The target is a putative transcriptional regulator from Bacillota, possibly just one domain of it. Its binding site is largely helical and mixes aromatic and aliphatic side chains with polar and charged ones.

Target sequence: MFKISELCKKYNLSRSTLLYYDSIGLLKCRIRSDADYRLYTDEDSSRLERICNFRRAGISLEEIKQLLDFEESSYNTILSQRFNQINQEIQDLRNQQSCIASMLKNNELLRTSELISKGTWNNLMHSSGFDDKSSRKWHVQFEQISPSEHSIFLETLGLSKKEIAEIKQWSKMG

The starting design is a 66-residue minibinder with two helices joined by a loop: SSSMSSSDRQRRLRRLTRQLEEAMEALARVFRRNKDGPLSEAAFQQVTRLSRRIVRLQRQIRRLLA

This is the structural model for those sequences.
């Protein structure tokens, strides 16, 4: 059994919030102590936990009452609608993020320069999980299959003609 | 045309940069899928196709920056 103050502490809610839940029938207090204090059962505490979980998902108190008091078809409809609403909010935030990125556009030439720079190979291969040993094996195989296509591939990595020649030379040596 | 406006050049640069990022990410996926095995015929064809596209995009971007 819980006093109202104990539930307020447990769920970080005000006393006025729990009294409001009682007044609208969302969480009714059916038991009083000899001193006329409100007493809540373990079932009442579990119901309040569910109310708090749905509130954290942004579901209205009216919808929470429907979810707790009615059958599963209403449950799926309410949760699906909130899920879709959340997806729309995420899209709006993505658009805002894109707008800010456009405003920070002074660095776009720097980003483009990185994509066509000499460092592209290291970034691409390391982010892909290749170490120096794995990439050597790959270069040897590539040079054996087609020296010309290997040169085109190395060019995509932003390597100098000197660096390309070095890689092709040791790729031939096996 | 005789000259491309600053706004038009910037829009084209953004488009090409996006396409380059997409092609490089696709190439990274081919590497991740094949890093532990031999260079298969399928992987070789994917790498050569993406490499040619990346080189072309890089050249187009360099021309816009020149």
């Amino acid at each position: 059994m819980f006093k109202i103050s104990e539930l307020c502490k447990k769920y970080n809610l005000s006393r006025s919030t729990l009294l409001y839940y009682d007044s609208i029938g969302l969480l009714k207090c059916r038991i009083r102590s000899d001193a006329d204090y409100r007493l809540y059962t373990d079932e009442d505490s579990s119901r309040l936990e569910r109310i708090c979980n749905f509130r954290r998902a942004g579901i209205s108190l009216e919808e929470i009452k429907q979810l707790l008091d009615f059958e599963e078809s209403s449950y799926n409809t309410i949760l699906s609608q909130r899920f879709n609403q959340i997806n729309q909010e995420i899209q709006d935030l993505r658009n805002q993020q894109s707008c800010i990125a456009s405003m920070l556009k002074n660095n776009e030439l720097l980003r483009t320069s990185e994509l066509i720079s000499k460092g592209t190979w290291n970034n691409l291969m390391h982010s892909s999980g290749f170490d120096d040993k794995s990439s050597r094996k790959w270069h040897v195989q590539f040079e054996q299959i087609s020296p010309s296509e290997h040169s085109i591939f190395l060019e995509t990595l932003g390597l100098s003609k000197k660096e390309i020649a070095e890689i092709k030379q040791w790729s031939k040596m096996g | 045309s005789s000259s491309m406006s600053s706004s038009d050049r910037q829009r084209r640069l953004r488009r090409l940069t996006r396409q380059l990022e997409e092609a490089m990410e696709a190439l990274a996926r081919v590497f991740r899928r094949n890093k532990d095995g031999p260079l298969s015929e399928a992987a070789f064809q994917q790498v050569t196709r993406l490499s040619r596209r990346i080189v072309r995009l890089q050249r187009q971007i360099r021309r816009l920056l020149a």

Everything said here about structures and binding comes from computed predictions, not measurements. Each step mutates the reference, meaning the best design so far. Residues numbered up to 66 below are the binder's, and higher numbers are the target's.

## Step 1: E21Q

Problem: What happens when E21Q removes a negative charge from helix 1?

Solution: The model finds binding about as likely as before. Q21 keeps the contact with target L115 but loses the salt bridge to R111, which therefore seems dispensable. The reference stays.

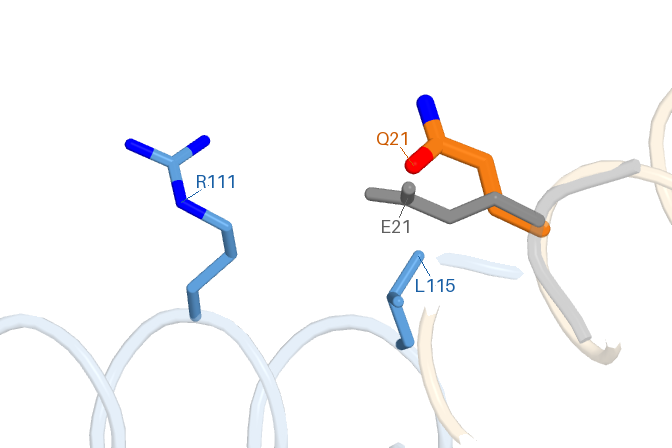
E21Q beside target R111 and L115, with the old side chain gray, the new one orange and target residues blue. Only one of the repeated predictions is pictured each time, with dashes for its possible hydrogen bonds; a bond that most other predictions lack is treated as absent in the text.

## Step 2: I54F

Problem: How does I54F, an aromatic substitution in helix 2, fare?

Solution: The predicted chance of binding hardly moves. I54 rests against target T156, whereas the larger ring only grazes T120, apparently finding little use for its bulk. The mutation is dropped.

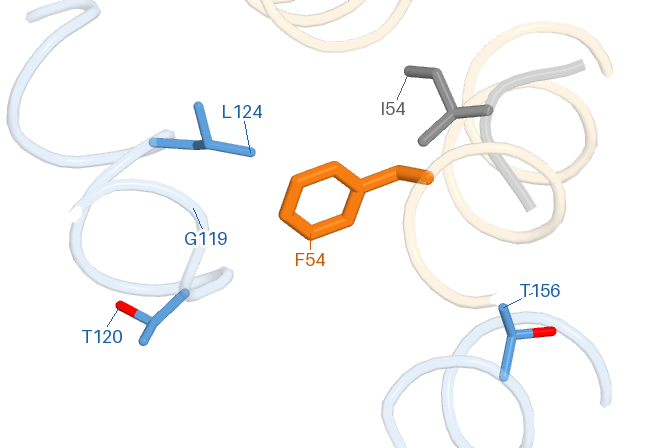
I54F with target T120, L124 and T156.

## Step 3: F31A/I61V

Problem: F31A/I61V shortens a side chain on each helix. What follows?

Solution: By the model, the variant is about equally likely to bind, and the reference stands. A31 still meets target M125, F130 and W138. It loses F153, but binder L27 picks up that contact, perhaps compensating. V61 keeps T112 and adds I116.

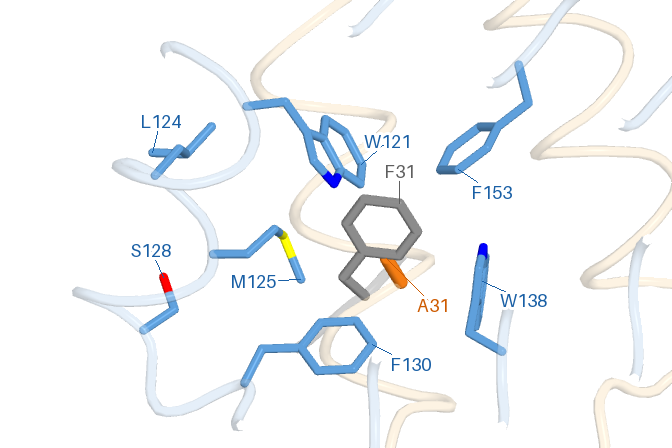
F31A among target M125, F130, W138 and F153.

## Step 4: R62Y

Problem: What does R62Y do near the end of helix 2?

Solution: It makes binding less likely in the model, so R62 stays. The arginine only brushes target I116, and the variant cannot be placed reliably. The contacts do not explain the loss.

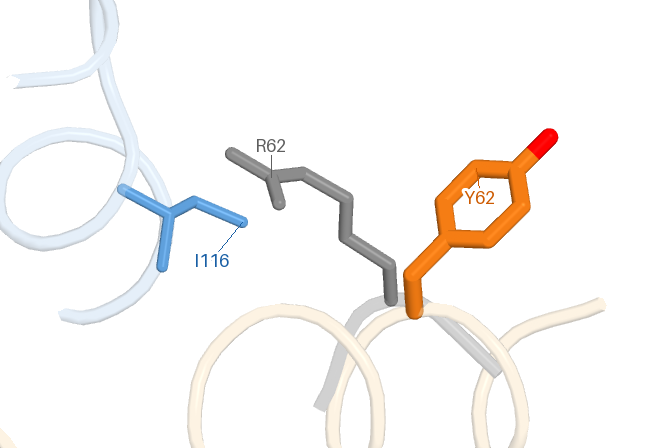
R62Y near target I116, with the variant laid onto the reference pose.

## Step 5: F44Q/V55N

Problem: F44Q/V55N makes two hydrophobic positions in helix 2 polar. How does the design respond?

Solution: Its computed likelihood of binding is roughly unchanged. Q44 gives up the ring's contacts with target F142, I145, S146 and E149. N55 leaves E155 and T156 to meet F142 and hydrogen-bond to the E149 backbone. The binder shifts, so new contacts may offset lost ones. Neither mutation is kept.

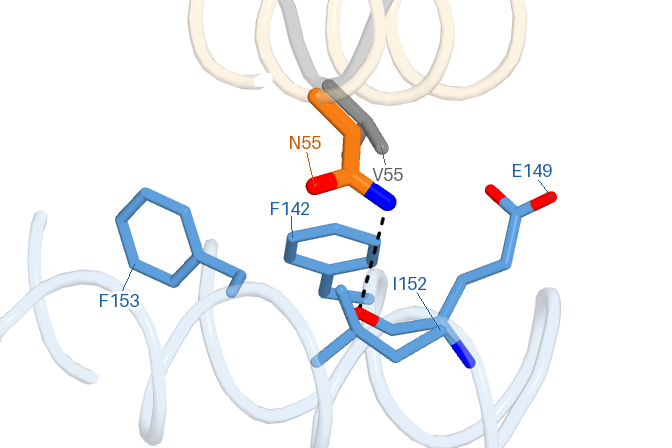
V55N with target F142, E149, I152 and F153, the old binder laid onto the new pose.

## Step 6: T48R

Problem: Does a positive charge in helix 2, from T48R, change the outlook?

Solution: Binding is about as likely as before, by the model. R48 forms a salt bridge with target E149 but loses threonine's contact with F142, possibly an even trade. The reference is unchanged.

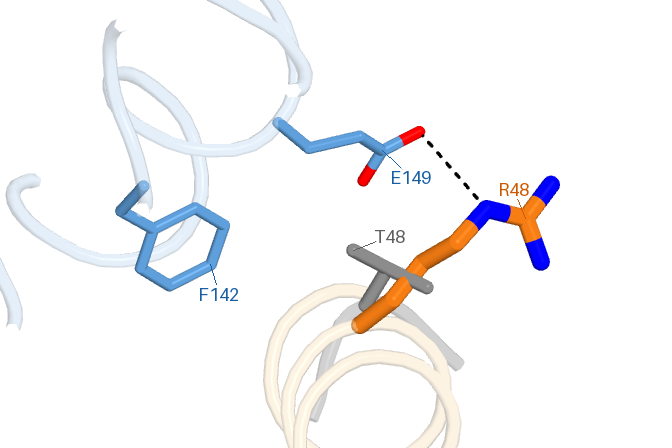
T48R beside target F142 and E149.

## Step 7: K35S/R62E

Problem: K35S/R62E removes a loop charge and reverses one on helix 2. What is the result?

Solution: The model rates this variant less likely to bind, and it is set aside. K35 lies against target G129 and F130 in the reference, while the variant has no dependable pose. Both variants lacking R62 fare worse, hinting that it matters, though K35S may contribute.

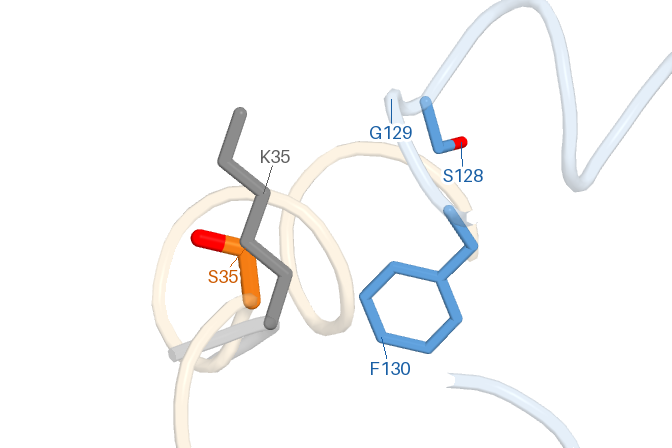
K35S near target S128, G129 and F130, with the variant laid onto the reference pose.

## Step 8: R14W/S51R

Problem: What comes of R14W/S51R, which puts a larger side chain on each helix?

Solution: Predicted binding becomes far less likely, and the pair is discarded. In the reference, R14 touches target E108 and the small S51 sits against I152 and F153. The variant's placement is uncertain. Arginine may be too large and charged for that hydrophobic patch, but its effect cannot be separated from tryptophan's.

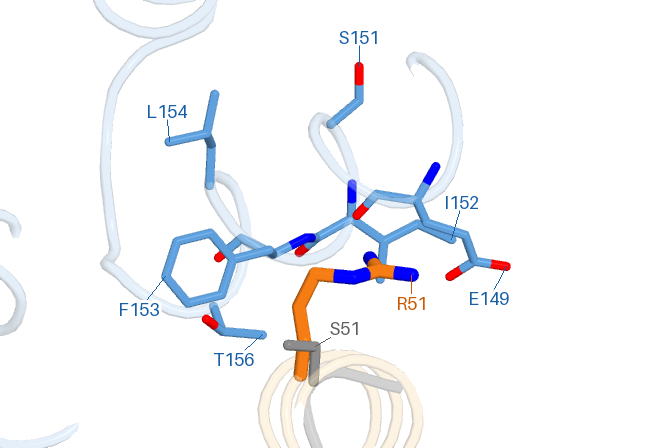
S51R near target I152, F153 and T156, with the variant laid onto the reference pose.

## Step 9: S51T/Q58R

Problem: S51T/Q58R adds a methyl group and a positive charge to helix 2. How does it fare?

Solution: This design is more likely to bind, by the model, and becomes the reference. T51 keeps target I152 and F153 and adds T156. Where Q58 leans on I116, R58 hydrogen-bonds to the T156 backbone, a role suited to a long hydrogen-bond donor. Either mutation could account for the gain.

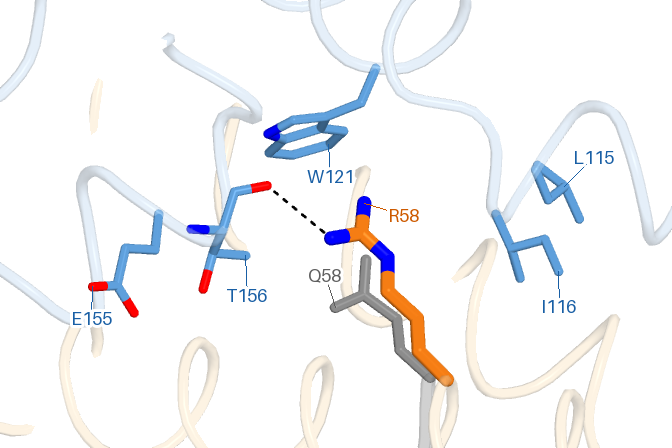
Q58R with target I116, E155 and T156.

## Step 10: P38I

Problem: What happens when P38I replaces the loop's proline?

Solution: The model makes binding far more likely, and P38I is carried forward. Proline only skims target Q141, and isoleucine only skims K137, W138 and Q141. Nearby, however, binder D36 and G37 gain backbone hydrogen bonds to S134 and Q141, respectively. Removing proline's constraint may let the loop settle against the target.

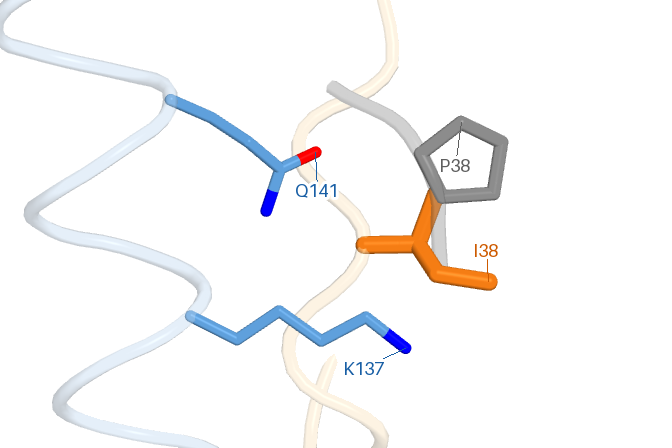
P38I beside target K137 and Q141.

## Step 11: T48S/T51S

Problem: T48S/T51S takes two methyl groups off helix 2, restoring serine at 51. What follows?

Solution: Binding is predicted to be more likely, making this the new reference. S48 eases away from target F142 and E149, S51 keeps I152, and binder R52 gains contact with I152. Smaller side chains may help the helix seat itself. The result also suggests that step 9 owes more to Q58R, without proving it.

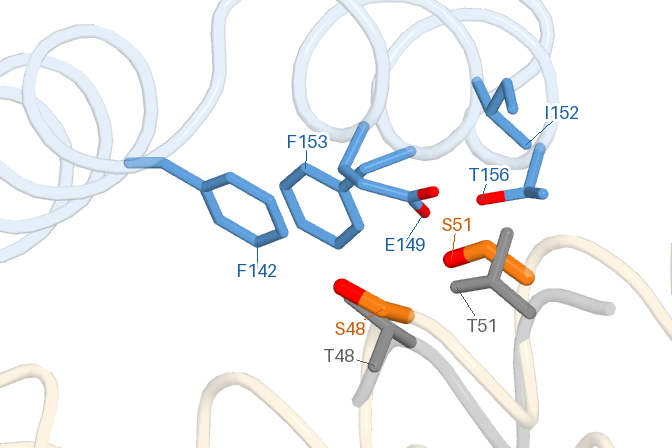
T48S/T51S with target F142, E149, I152 and F153.

## Step 12: R52L/I61K

Problem: R52L/I61K moves a positive charge along helix 2. What is the effect?

Solution: The variant is far less likely to bind in the model and is dropped. L52 loses the salt bridge to target E149 and scarcely reaches I152, while K61 leaves I116. The binder shifts, and helix 1 loses contacts with E108, T112 and L115. Both mutations plausibly mismatch their surroundings, but neither is tested alone.

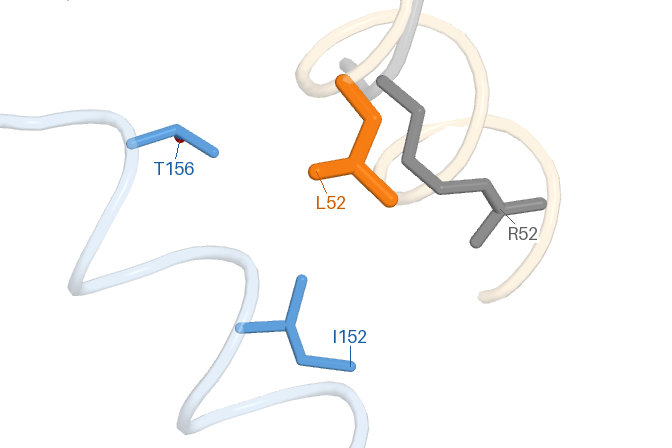
R52L near target I152 and T156, the old binder laid onto the new pose.

## Step 13: I54Q

Problem: How does helix 2 take the polar substitution I54Q?

Solution: By the model, binding becomes less likely, so I54 stays. Isoleucine contacts target W121 and T156, and glutamine retains only T156. An amide is probably a poorer partner for the tryptophan ring.

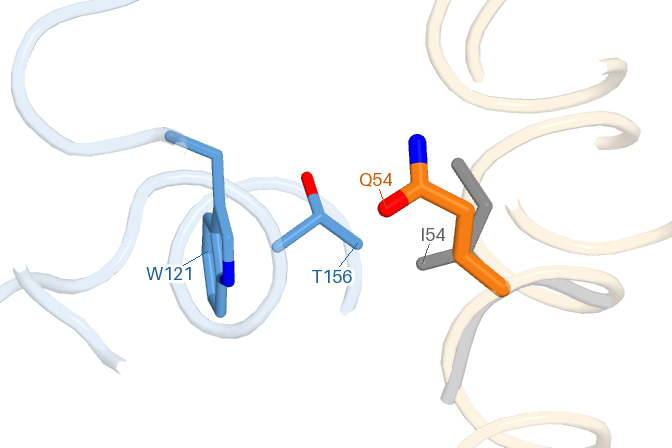
I54Q beside target W121 and T156.

## Step 14: F44I

Problem: F44I exchanges a ring for a branched side chain early in helix 2. Does it matter?

Solution: The design comes out less likely to bind in the prediction, and F44 is retained. I44 keeps target F142 and I145 but misses S146 and E149, and binder D36 loses its backbone hydrogen bonds. The ring may support the loop in this pose, although step 5 tolerates its loss alongside V55N in a shifted one.

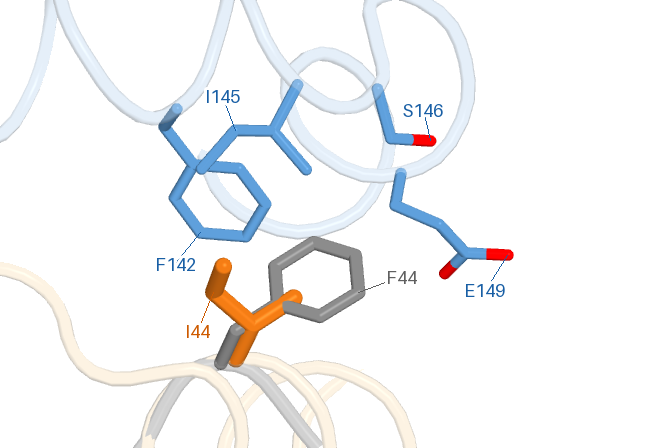
F44I with target F142, I145, S146 and E149.

## Step 15: R14N

Problem: What does R14N, a shorter, neutral side chain on helix 1, bring?

Solution: The modelled likelihood of binding stays about level. N14 still touches target E108 without the salt bridge, suggesting that this charge pair adds little. The reference keeps R14.

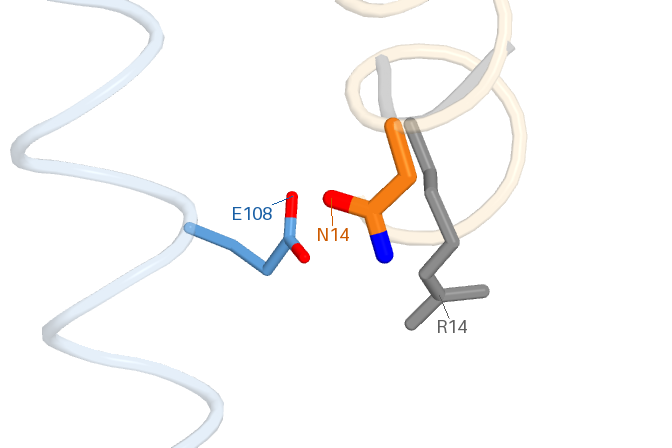
R14N beside target E108.

## Step 16: E21R/V47I

Problem: E21R/V47I reverses a charge on helix 1 and enlarges a side chain on helix 2. What results?

Solution: The model judges binding far less likely, and the reference stands. R21 loses target L115 and finds no stable partner, while I47 keeps W138, F142 and F153. Helix 1 loses its salt bridge to E108 and hydrogen bond to T112. Repulsion from target R111 or crowding at position 47 could be responsible.

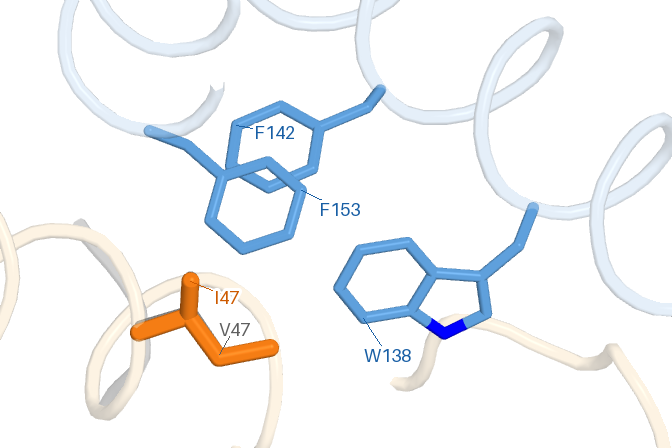
V47I among target W138, F142 and F153.

## What the target wants

The best design is the reference from step 11. It carries P38I/T48S/Q58R and, by the model, is far more likely to bind than the start, with a confidently predicted interface.

Final sequence: SSSMSSSDRQRRLRRLTRQLEEAMEALARVFRRNKDGILSEAAFQQVSRLSRRIVRLRRQIRRLLA

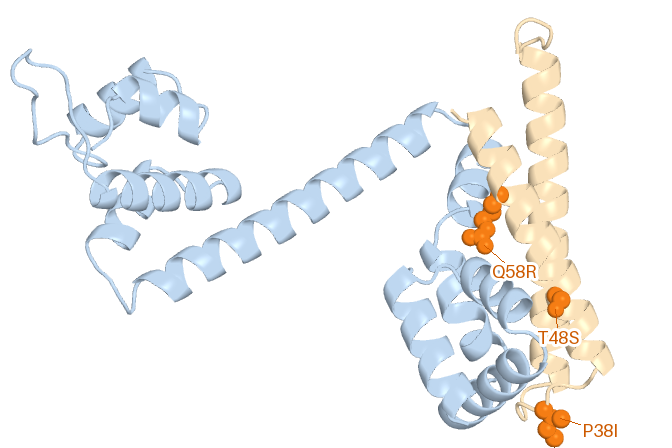
The final complex, with the target pale blue, the binder pale orange and side chains that differ from the start as orange spheres.

The predictions favor a hydrophobic binder face, with L20, M24, F31, L39, F44, V47 and I54 covering the target surface around W121, W138, F142 and F153. In the final pose, position 44 prefers phenylalanine to isoleucine, and 54 prefers a hydrophobic side chain to an amide. F31 makes broad contact, yet alanine is tolerated there alongside I61V.

The clearest predicted gain comes from isoleucine in place of proline at 38, with the neighboring loop backbone hydrogen-bonding to the target. Paired mutations support, less directly, small serines at 48 and 51 and an arginine at 58 that reaches the target backbone.

The predictions also favor keeping R52 beside target E149, I61 against I116, and R62, whose role is unexplained. They argue against R14W/S51R, R52L/I61K and E21R/V47I, whereas neutral amides at 14 or 21 make little difference.